User: The target is a bacteriocin immunity protein from Weissella.

Target sequence: MFKNDEKQRLLNFLEKHPMMNEQEKVIITNTINQMNNQNQDIEIFSLIKTLRQLSSKHSLSDDGRRLLTKLHRRQWIWGVLGVLPFF

Starting nanobody, numbered sequentially: QVQLVESGGGLVQPGGSLRLSCVDSRSISGYQFMNWYRQAPGKERELVAALTGLGNAKYADSVKGRFTISRDNAKNTVYLQMRDLKPEDTAVYYCNLLKVFRGGDGPWGQGTQVTVSS

The two are predicted to dock like this:
């Protein structure tokens, strides 16, 4: 199924990468806390924007870049399927 | 209101051991991530050990094999067992709890000083 529980995917990522920097962990955790069944796509988009801002400030770790790539790829899939507009 | 209290630091000779404690006035039995950081004077705070909500421990390369993070839910305490201490381990050590389902960043305590010197 294309639409998985994105909240659970973020939790799993935190479990696998606990040595991410503090700023990244707080941002991901805040996204998880704001997610519900109606807004997962909106919250994921916001997370992508925030991670890109960290990248522009050279504050994104290798694991943070890995997460951003995974999230961008899923956003692309949703845009192709008509779930979210492409940006 | 909510405060983490770190303790167990002190002056120790190279090769010595210390066990740091981090007590949260609230329960630590929930799903949360637990971190130990250290900061030497004039340096940035660095993450040295992390314990995930599922109990997986990870360490910075500089302390791997020497430090062990653990928790005791009955005592609301997170531990950092430090062995084979070296002068470069001298720093203020801070505990931080990240509560995933209750608003992200947890409180910071005052820290506990560890000094490794002969």
């Amino acid at each position: 199924m294309f639409k998985n529980d994105e909240k659970q995917r973020l939790l799993n990522f935190l479990e696998k990468h606990p040595m991410m920097n503090e700023q990244e962990k707080v941002i991901i955790t805040n996204t998880i806390n704001q997610m519900n069944n109606q807004n997962q796509d909106i919250e994921i988009f916001s997370l992508i924007k925030t991670l890109r801002q960290l990248s522009s400030k050279h504050s994104l770790s290798d694991d943070g870049r890995r997460l951003l790539t995974k999230l961008h790829r899923r956003q692309w899939i949703w845009g192709v399927l008509g779930v979210l507009p492409f940006f | 209101q909510v405060q983490l209290v770190e303790s167990g630091g002190g002056l120790v000779q190279p090769g010595g051991s210390l066990r740091l404690s981090c007590v949260d006035s609230r329960s630590i039995s929930g799903y949360q991530f637990m971190n130990w950081y250290r900061q030497a004077p004039g340096k940035e705070r660095e993450l040295v050990a992390a314990l995930t909500g599922l109990g997986n421990a990870k360490y910075a390369d500089s302390v791997k094999g020497r430090f062990t993070i653990s928790r005791d839910n009955a005592k609301n305490t997170v531990y950092l067992q430090m062995r084979d201490l070296k002068p470069e381990d001298t720093a203020v050590y801070y505990c931080n709890l990240l509560k995933v389902f209750r608003g992200g960043d947890g409180p910071w305590g005052q820290g506990t000083q560890v000094t490794v010197s002969s």

Reply: All structures and binding outcomes here are predictions from modelled complexes, not measurements.

User: Is the nanobody with F33->L and T52->D predicted to bind better than the starting design, worse, or the same?

Reply: Far worse. In the starting binder, F33 in CDR1 rests against target L14 and E15, while T52 in CDR2 hydrogen-bonds to E15 and touches P18. The candidate has no reliable placement. Aspartate may repel E15, and leucine offers less surface than phenylalanine, but their effects can't be separated.

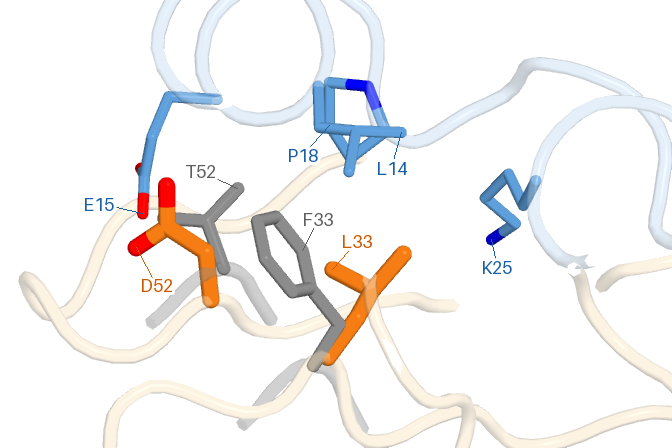
F33->L and T52->D overlaid on the earlier pose near target L14, E15, P18 and K25, with old side chains gray, new ones orange and target residues blue. Only one of the repeated predictions is pictured each time, with dashes for its possible hydrogen bonds; the text counts only contacts that most of the models share.

User: Claim: K58->R with L98->E improves predicted binding. Agree or disagree?

Reply: Disagree; it is predicted to bind far worse. Binder K58 in CDR2 lies against target P18 and M19, and L98 in CDR3 against target K25 and T29. The candidate's position is uncertain. A bulkier residue at 58 or a charge replacing leucine could be responsible.

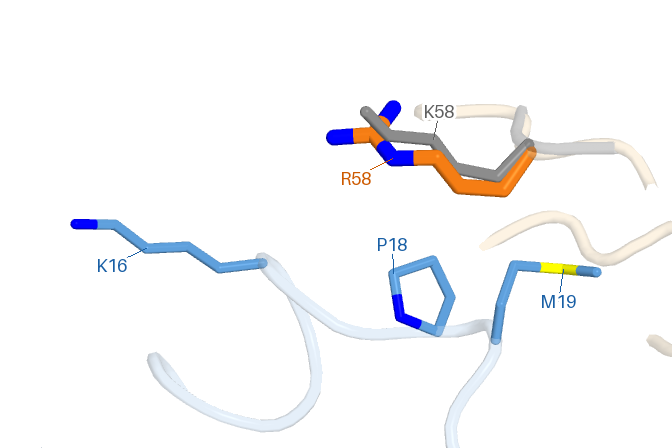
K58->R overlaid on the earlier pose near target K16, P18 and M19.

User: Say whether K58->G hurts or helps predicted binding.

Reply: It helps, making this the best design so far. Glycine only grazes target P18 and M19, so the lysine may have been crowding that loop. Binder N56 gains a hydrogen bond to the target's E15 backbone, and F33 shifts from E15 toward K25. Binder Y31 loses its bond to E15, and D105 its contact with target V26.

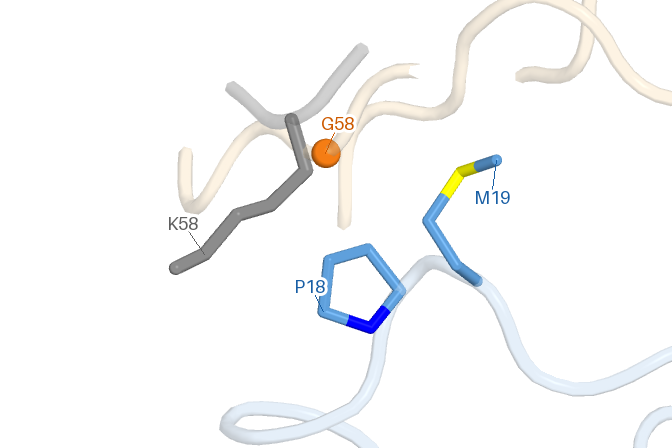
K58->G beside target P18 and M19.

User: With K58->G kept, is L98->Y predicted to be better, worse, or the same?

Reply: Worse. Leucine now sits against target K25 and V26, and tyrosine meets the same residues, so the contacts don't explain the decline.

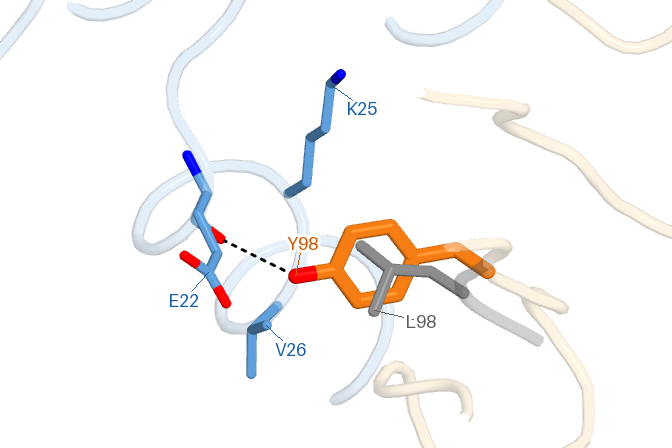
L98->Y beside target E22, K25 and V26.

User: Claim: F33->W with G58->L is expected to beat the best design so far. Agree or disagree?

Reply: Disagree; expected binding is far worse. Binder F33 nestles among target L14, P18 and K25, and G58 leaves room by P18 and M19. Enlarging both may overcrowd the interface, though the modelled complex is too uncertain to show how.

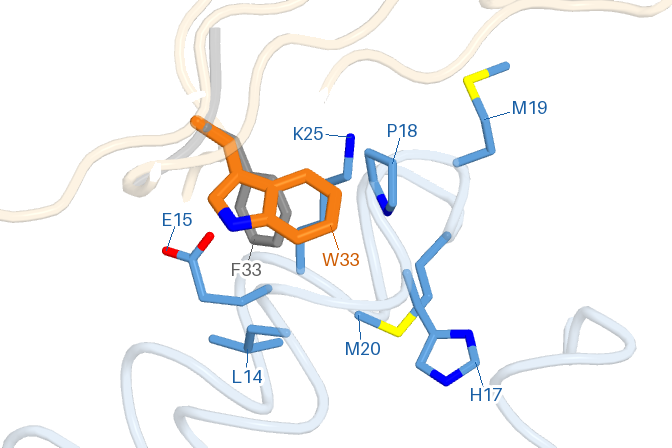
F33->W overlaid on the earlier pose near target L14, E15, H17, P18, M19, M20 and K25.

User: Say whether F33->N with N35->R hurts or helps in the predictions.

Reply: It hurts badly, and no dependable pose emerges. The pair removes the binder's ring at 33 and replaces N35, which hydrogen-bonds to target K25. Losing nonpolar surface could be costly, as could putting arginine near a positive lysine.

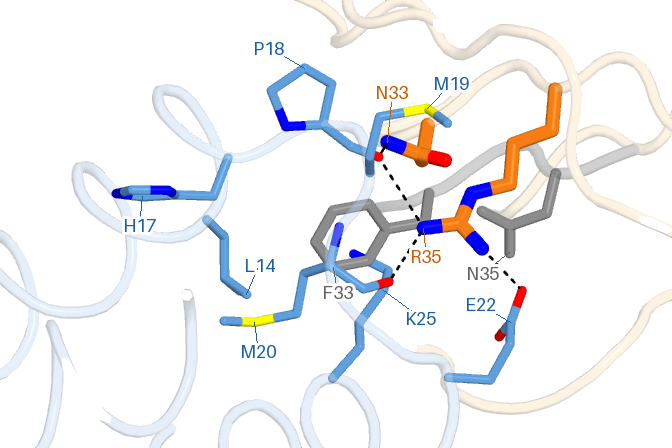
F33->N and N35->R with target L14, H17, P18, M19, M20, E22 and K25.

User: Is G106->N predicted to bind better, worse, or the same?

Reply: About the same, so it isn't kept. Neither glycine nor asparagine at this CDR3 position makes lasting contact with the target, which fits the outcome.

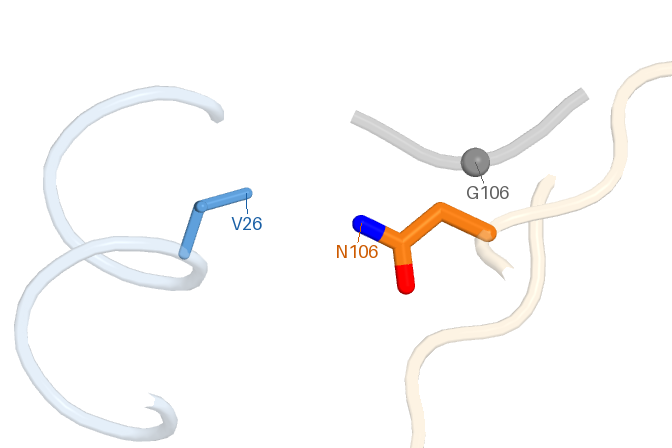
G106->N with target V26.

User: Claim: G58->R with K99->E makes a better predicted binder. Agree or disagree?

Reply: Disagree; the prediction is far worse, with no trustworthy pose. Binder G58 only brushes target P18 and M19, and K99 in CDR3 only brushes target T29. Arginine restores bulk where removing it helped, although the charge reversal at 99 may also matter.

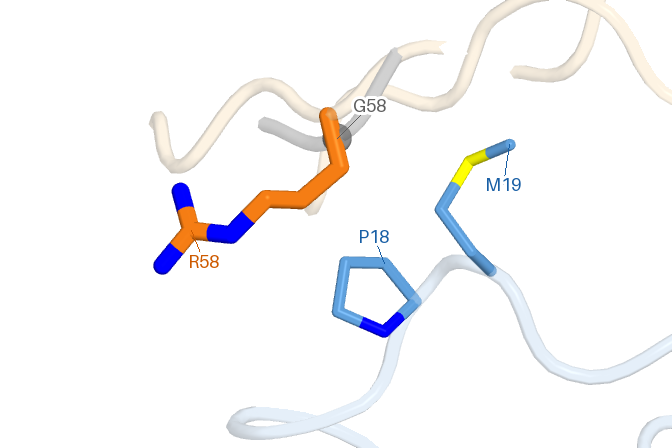
G58->R with target P18 and M19.

User: Say whether N56->G with G104->F hurts or helps modelled binding.

Reply: It hurts. Binder N56 hydrogen-bonds to both the backbone and side chain of target E15, whereas glycine bonds only through its own backbone. In CDR3, position 104 goes from skimming target V26 to resting against E22. Binder Y31 gains contacts with target L11, L14 and E15, but R45 loses its salt bridge to E22 and G53 its bond to E15. Those polar losses may outweigh the gains.

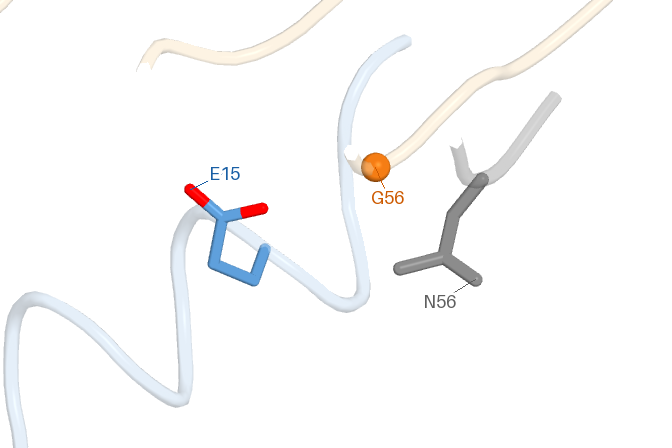
N56->G beside target E15.

User: Is Q32->I with K99->R predicted to be better, worse, or the same?

Reply: Better, and it becomes the best design so far. In CDR1, Q32 hardly reaches target L11 and L14, while isoleucine settles against L14 and E15. Binder T52 also gains a bond to the E15 backbone. Position 99 stays at the fringe of target T29. Nonpolar contact with the helix is a plausible explanation, but neither substitution is tested alone.

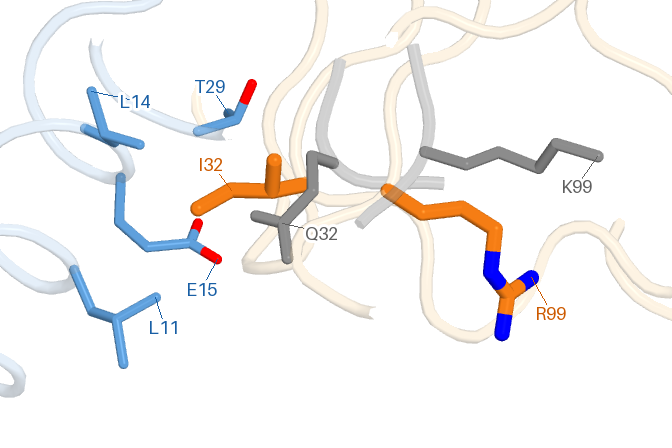
Q32->I and K99->R with target L11, L14, E15 and T29.

User: Claim: with those two kept, L98->Y improves predicted binding. Agree or disagree?

Reply: Disagree; it is predicted to bind worse. Leucine contacts target K25 and tyrosine adds V26, but the binder's framework Y37 loses contact with target E22. The larger ring may disturb the fit nearby.

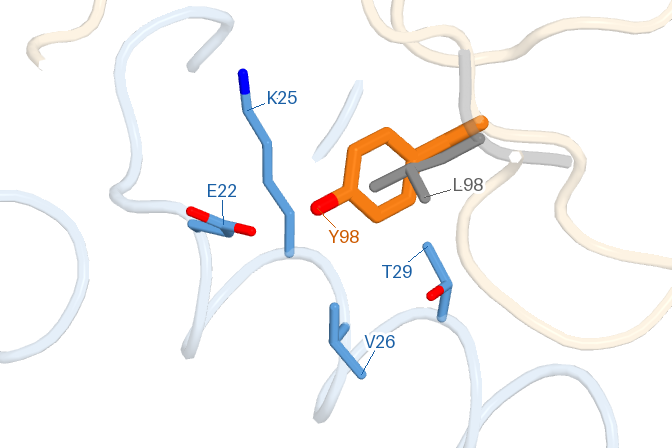
L98->Y beside target E22, K25, V26 and T29.

User: Say whether G58->R with L98->Y hurts or helps predicted binding.

Reply: It hurts greatly. The glycine by target P18 and M19 and the leucine against target K25 both grow, and the binder can't be placed reliably. Since L98->Y alone costs less, arginine probably adds to the damage.

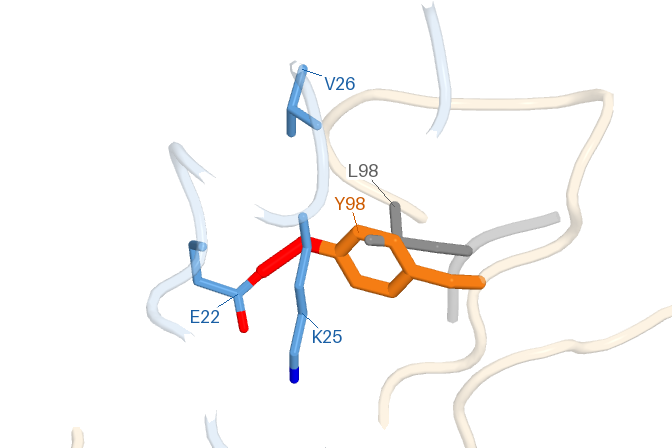
L98->Y with target E22, K25 and V26.

User: Is L98->Y with G106->N predicted to be better, worse, or the same?

Reply: Better, so both join the best design so far. Where leucine meets target K25, tyrosine now spans K25, V26 and T29, and N106 edges up to V26. Binder V100 gains contact with T29, and the backbone of F101 hydrogen-bonds to target N33. Tyrosine alone is worse and asparagine alone is neutral on an earlier design, so the two seem to cooperate, perhaps by reshaping CDR3 along the helix.

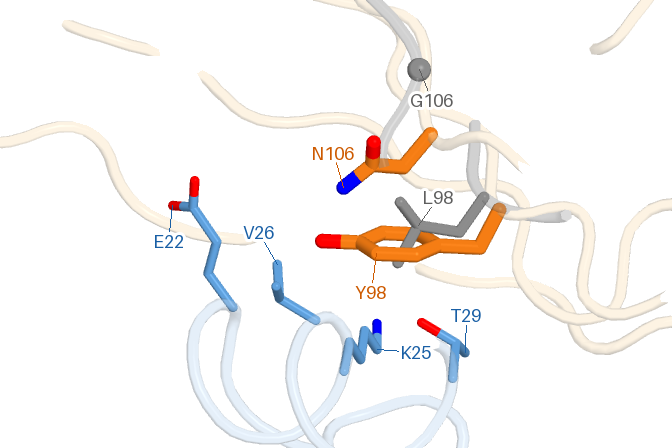
L98->Y and G106->N beside target E22, K25, V26 and T29.

User: Claim: G58->R with R99->K is expected to improve on that design. Agree or disagree?

Reply: Disagree; expected binding is far worse. Arginine presses against target P18 and M19, which glycine only skims, and binder T52 loses its bond to the target's E15 backbone. Either residue at 99 just grazes target N33. Bulk at 58 may nudge CDR2 out of place, though it isn't isolated here.

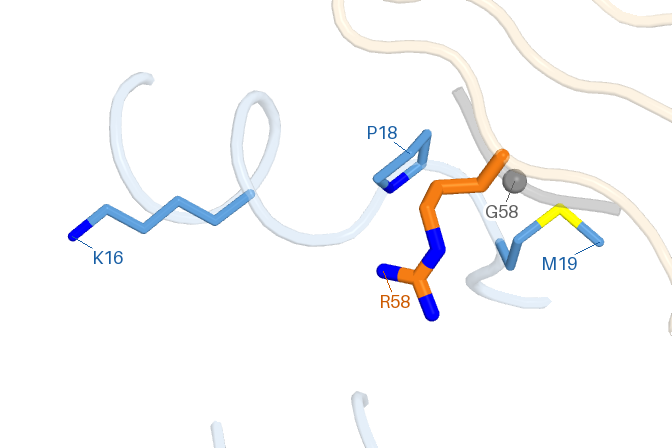
G58->R beside target K16, P18 and M19.

User: Say whether F33->K with A57->P hurts or helps in the predictions.

Reply: It hurts severely, leaving the pose unresolved. Binder F33 contacts target L14, P18, K25 and T29, while A57 lightly touches P18. Lysine would bring a positive charge near K25, and proline could distort CDR2.

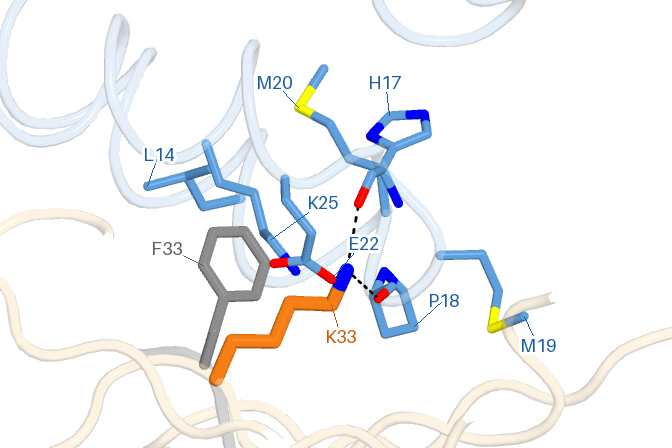
F33->K with target L14, H17, P18, M19, M20, E22 and K25.

User: Is N35->T predicted to bind better, worse, or the same?

Reply: Far worse. Threonine still touches target K25 but lacks asparagine's hydrogen bond, probably because its polar group has less reach. The binder's R45 loses its salt bridge to target E22, its I32 moves from E15 to T29, and its F33 leaves T29. A new backbone bond from binder V100 to target N33 apparently can't compensate.

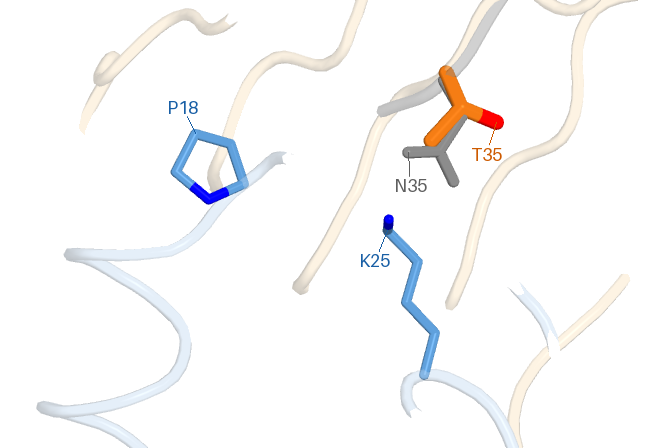
N35->T beside target P18 and K25.

User: Claim: F33->W with N56->Y gives stronger predicted binding. Agree or disagree?

Reply: Disagree; it is predicted to bind worse. Tryptophan keeps target L14, P18 and K25, trades T29 for M20 and I28, and hydrogen-bonds to the H17 backbone. Tyrosine lies against target K16 and P18 but gives up N56's bond to the E15 backbone. That loss may matter more than the added surface, though either substitution could be the cause.

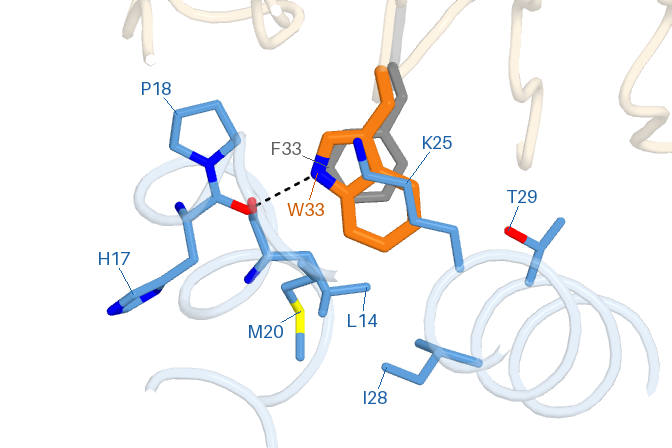
F33->W among target L14, H17, P18, M20, K25, I28 and T29.

User: Say whether I32->P with G104->L hurts or helps modelled binding.

Reply: It hurts a great deal. Proline loses isoleucine's contacts with target L14 and E15, and leucine loses glycine's faint touch on target N33. Binder F33 leaves target P18 and T29, and the salt bridge from R45 to target E22 breaks, although V100 gains a backbone bond to N33. Proline may bend CDR1 away, but leucine could contribute too.

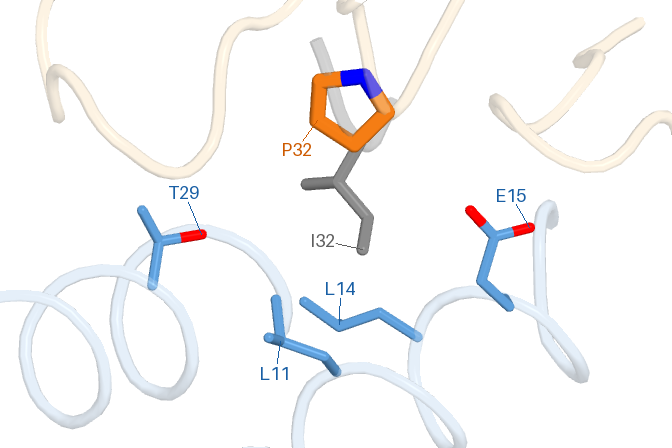
I32->P with target L11, L14, E15 and T29.

User: Is G58->R with Y98->L predicted to be better, worse, or the same?

Reply: Far worse, with no convincing placement. The pair removes the tyrosine spanning target K25, V26 and T29 and fills the space by P18 and M19. Every candidate with arginine at 58 fares much worse, though each carries a second substitution.

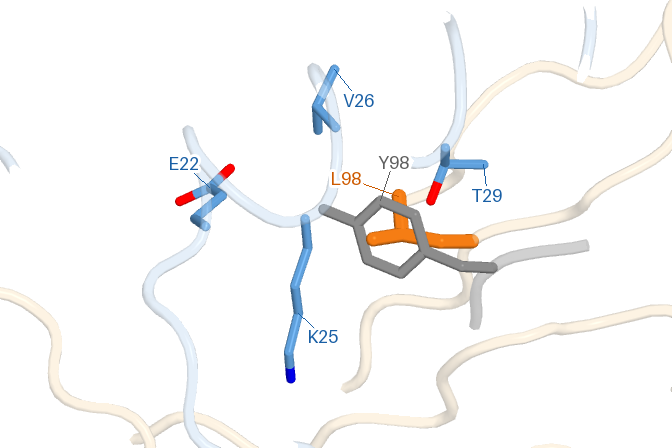
Y98->L with target E22, K25, V26 and T29.

User: Which design is best overall?

Reply: The one carrying Q32->I, K58->G, L98->Y, K99->R and G106->N. It is predicted to bind far better than the start, with a confidently modelled interface.

Final sequence: QVQLVESGGGLVQPGGSLRLSCVDSRSISGYIFMNWYRQAPGKERELVAALTGLGNAGYADSVKGRFTISRDNAKNTVYLQMRDLKPEDTAVYYCNLYRVFRGGDNPWGQGTQVTVSS

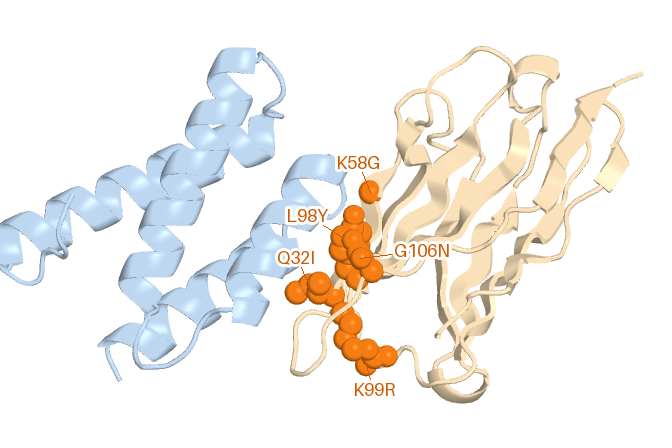
The whole final complex, with the target pale blue, the binder pale orange and side chains that differ from the start as orange spheres.

User: What does this target want from a binder?

Reply: The predictions favor hydrogen bonds around target E15, supplied by binder T52, N56 and the backbones of G53 and L54. They favor asparagine at binder position 35 to bond with target K25, and retain the salt bridge from framework R45 to target E22.

Nonpolar contacts surround these bonds. Binder I32 covers target L14 and E15, and F33 sits among L14, P18, K25 and T29. Binder A50 and L47 meet target P18 and M19, and W108 meets E22. In CDR3, Y98 lies along target K25, V26 and T29, but is favored only alongside N106. Binder V100 and F101 reach target L11, with the F101 backbone bonding to target N33.

The predictions favor glycine at binder position 58 and argue against bulk there or threonine at 35. Candidates that replace F33 or N56, put aspartate at 52, or put proline at 32 or 57 also fare worse, though that evidence comes from paired substitutions.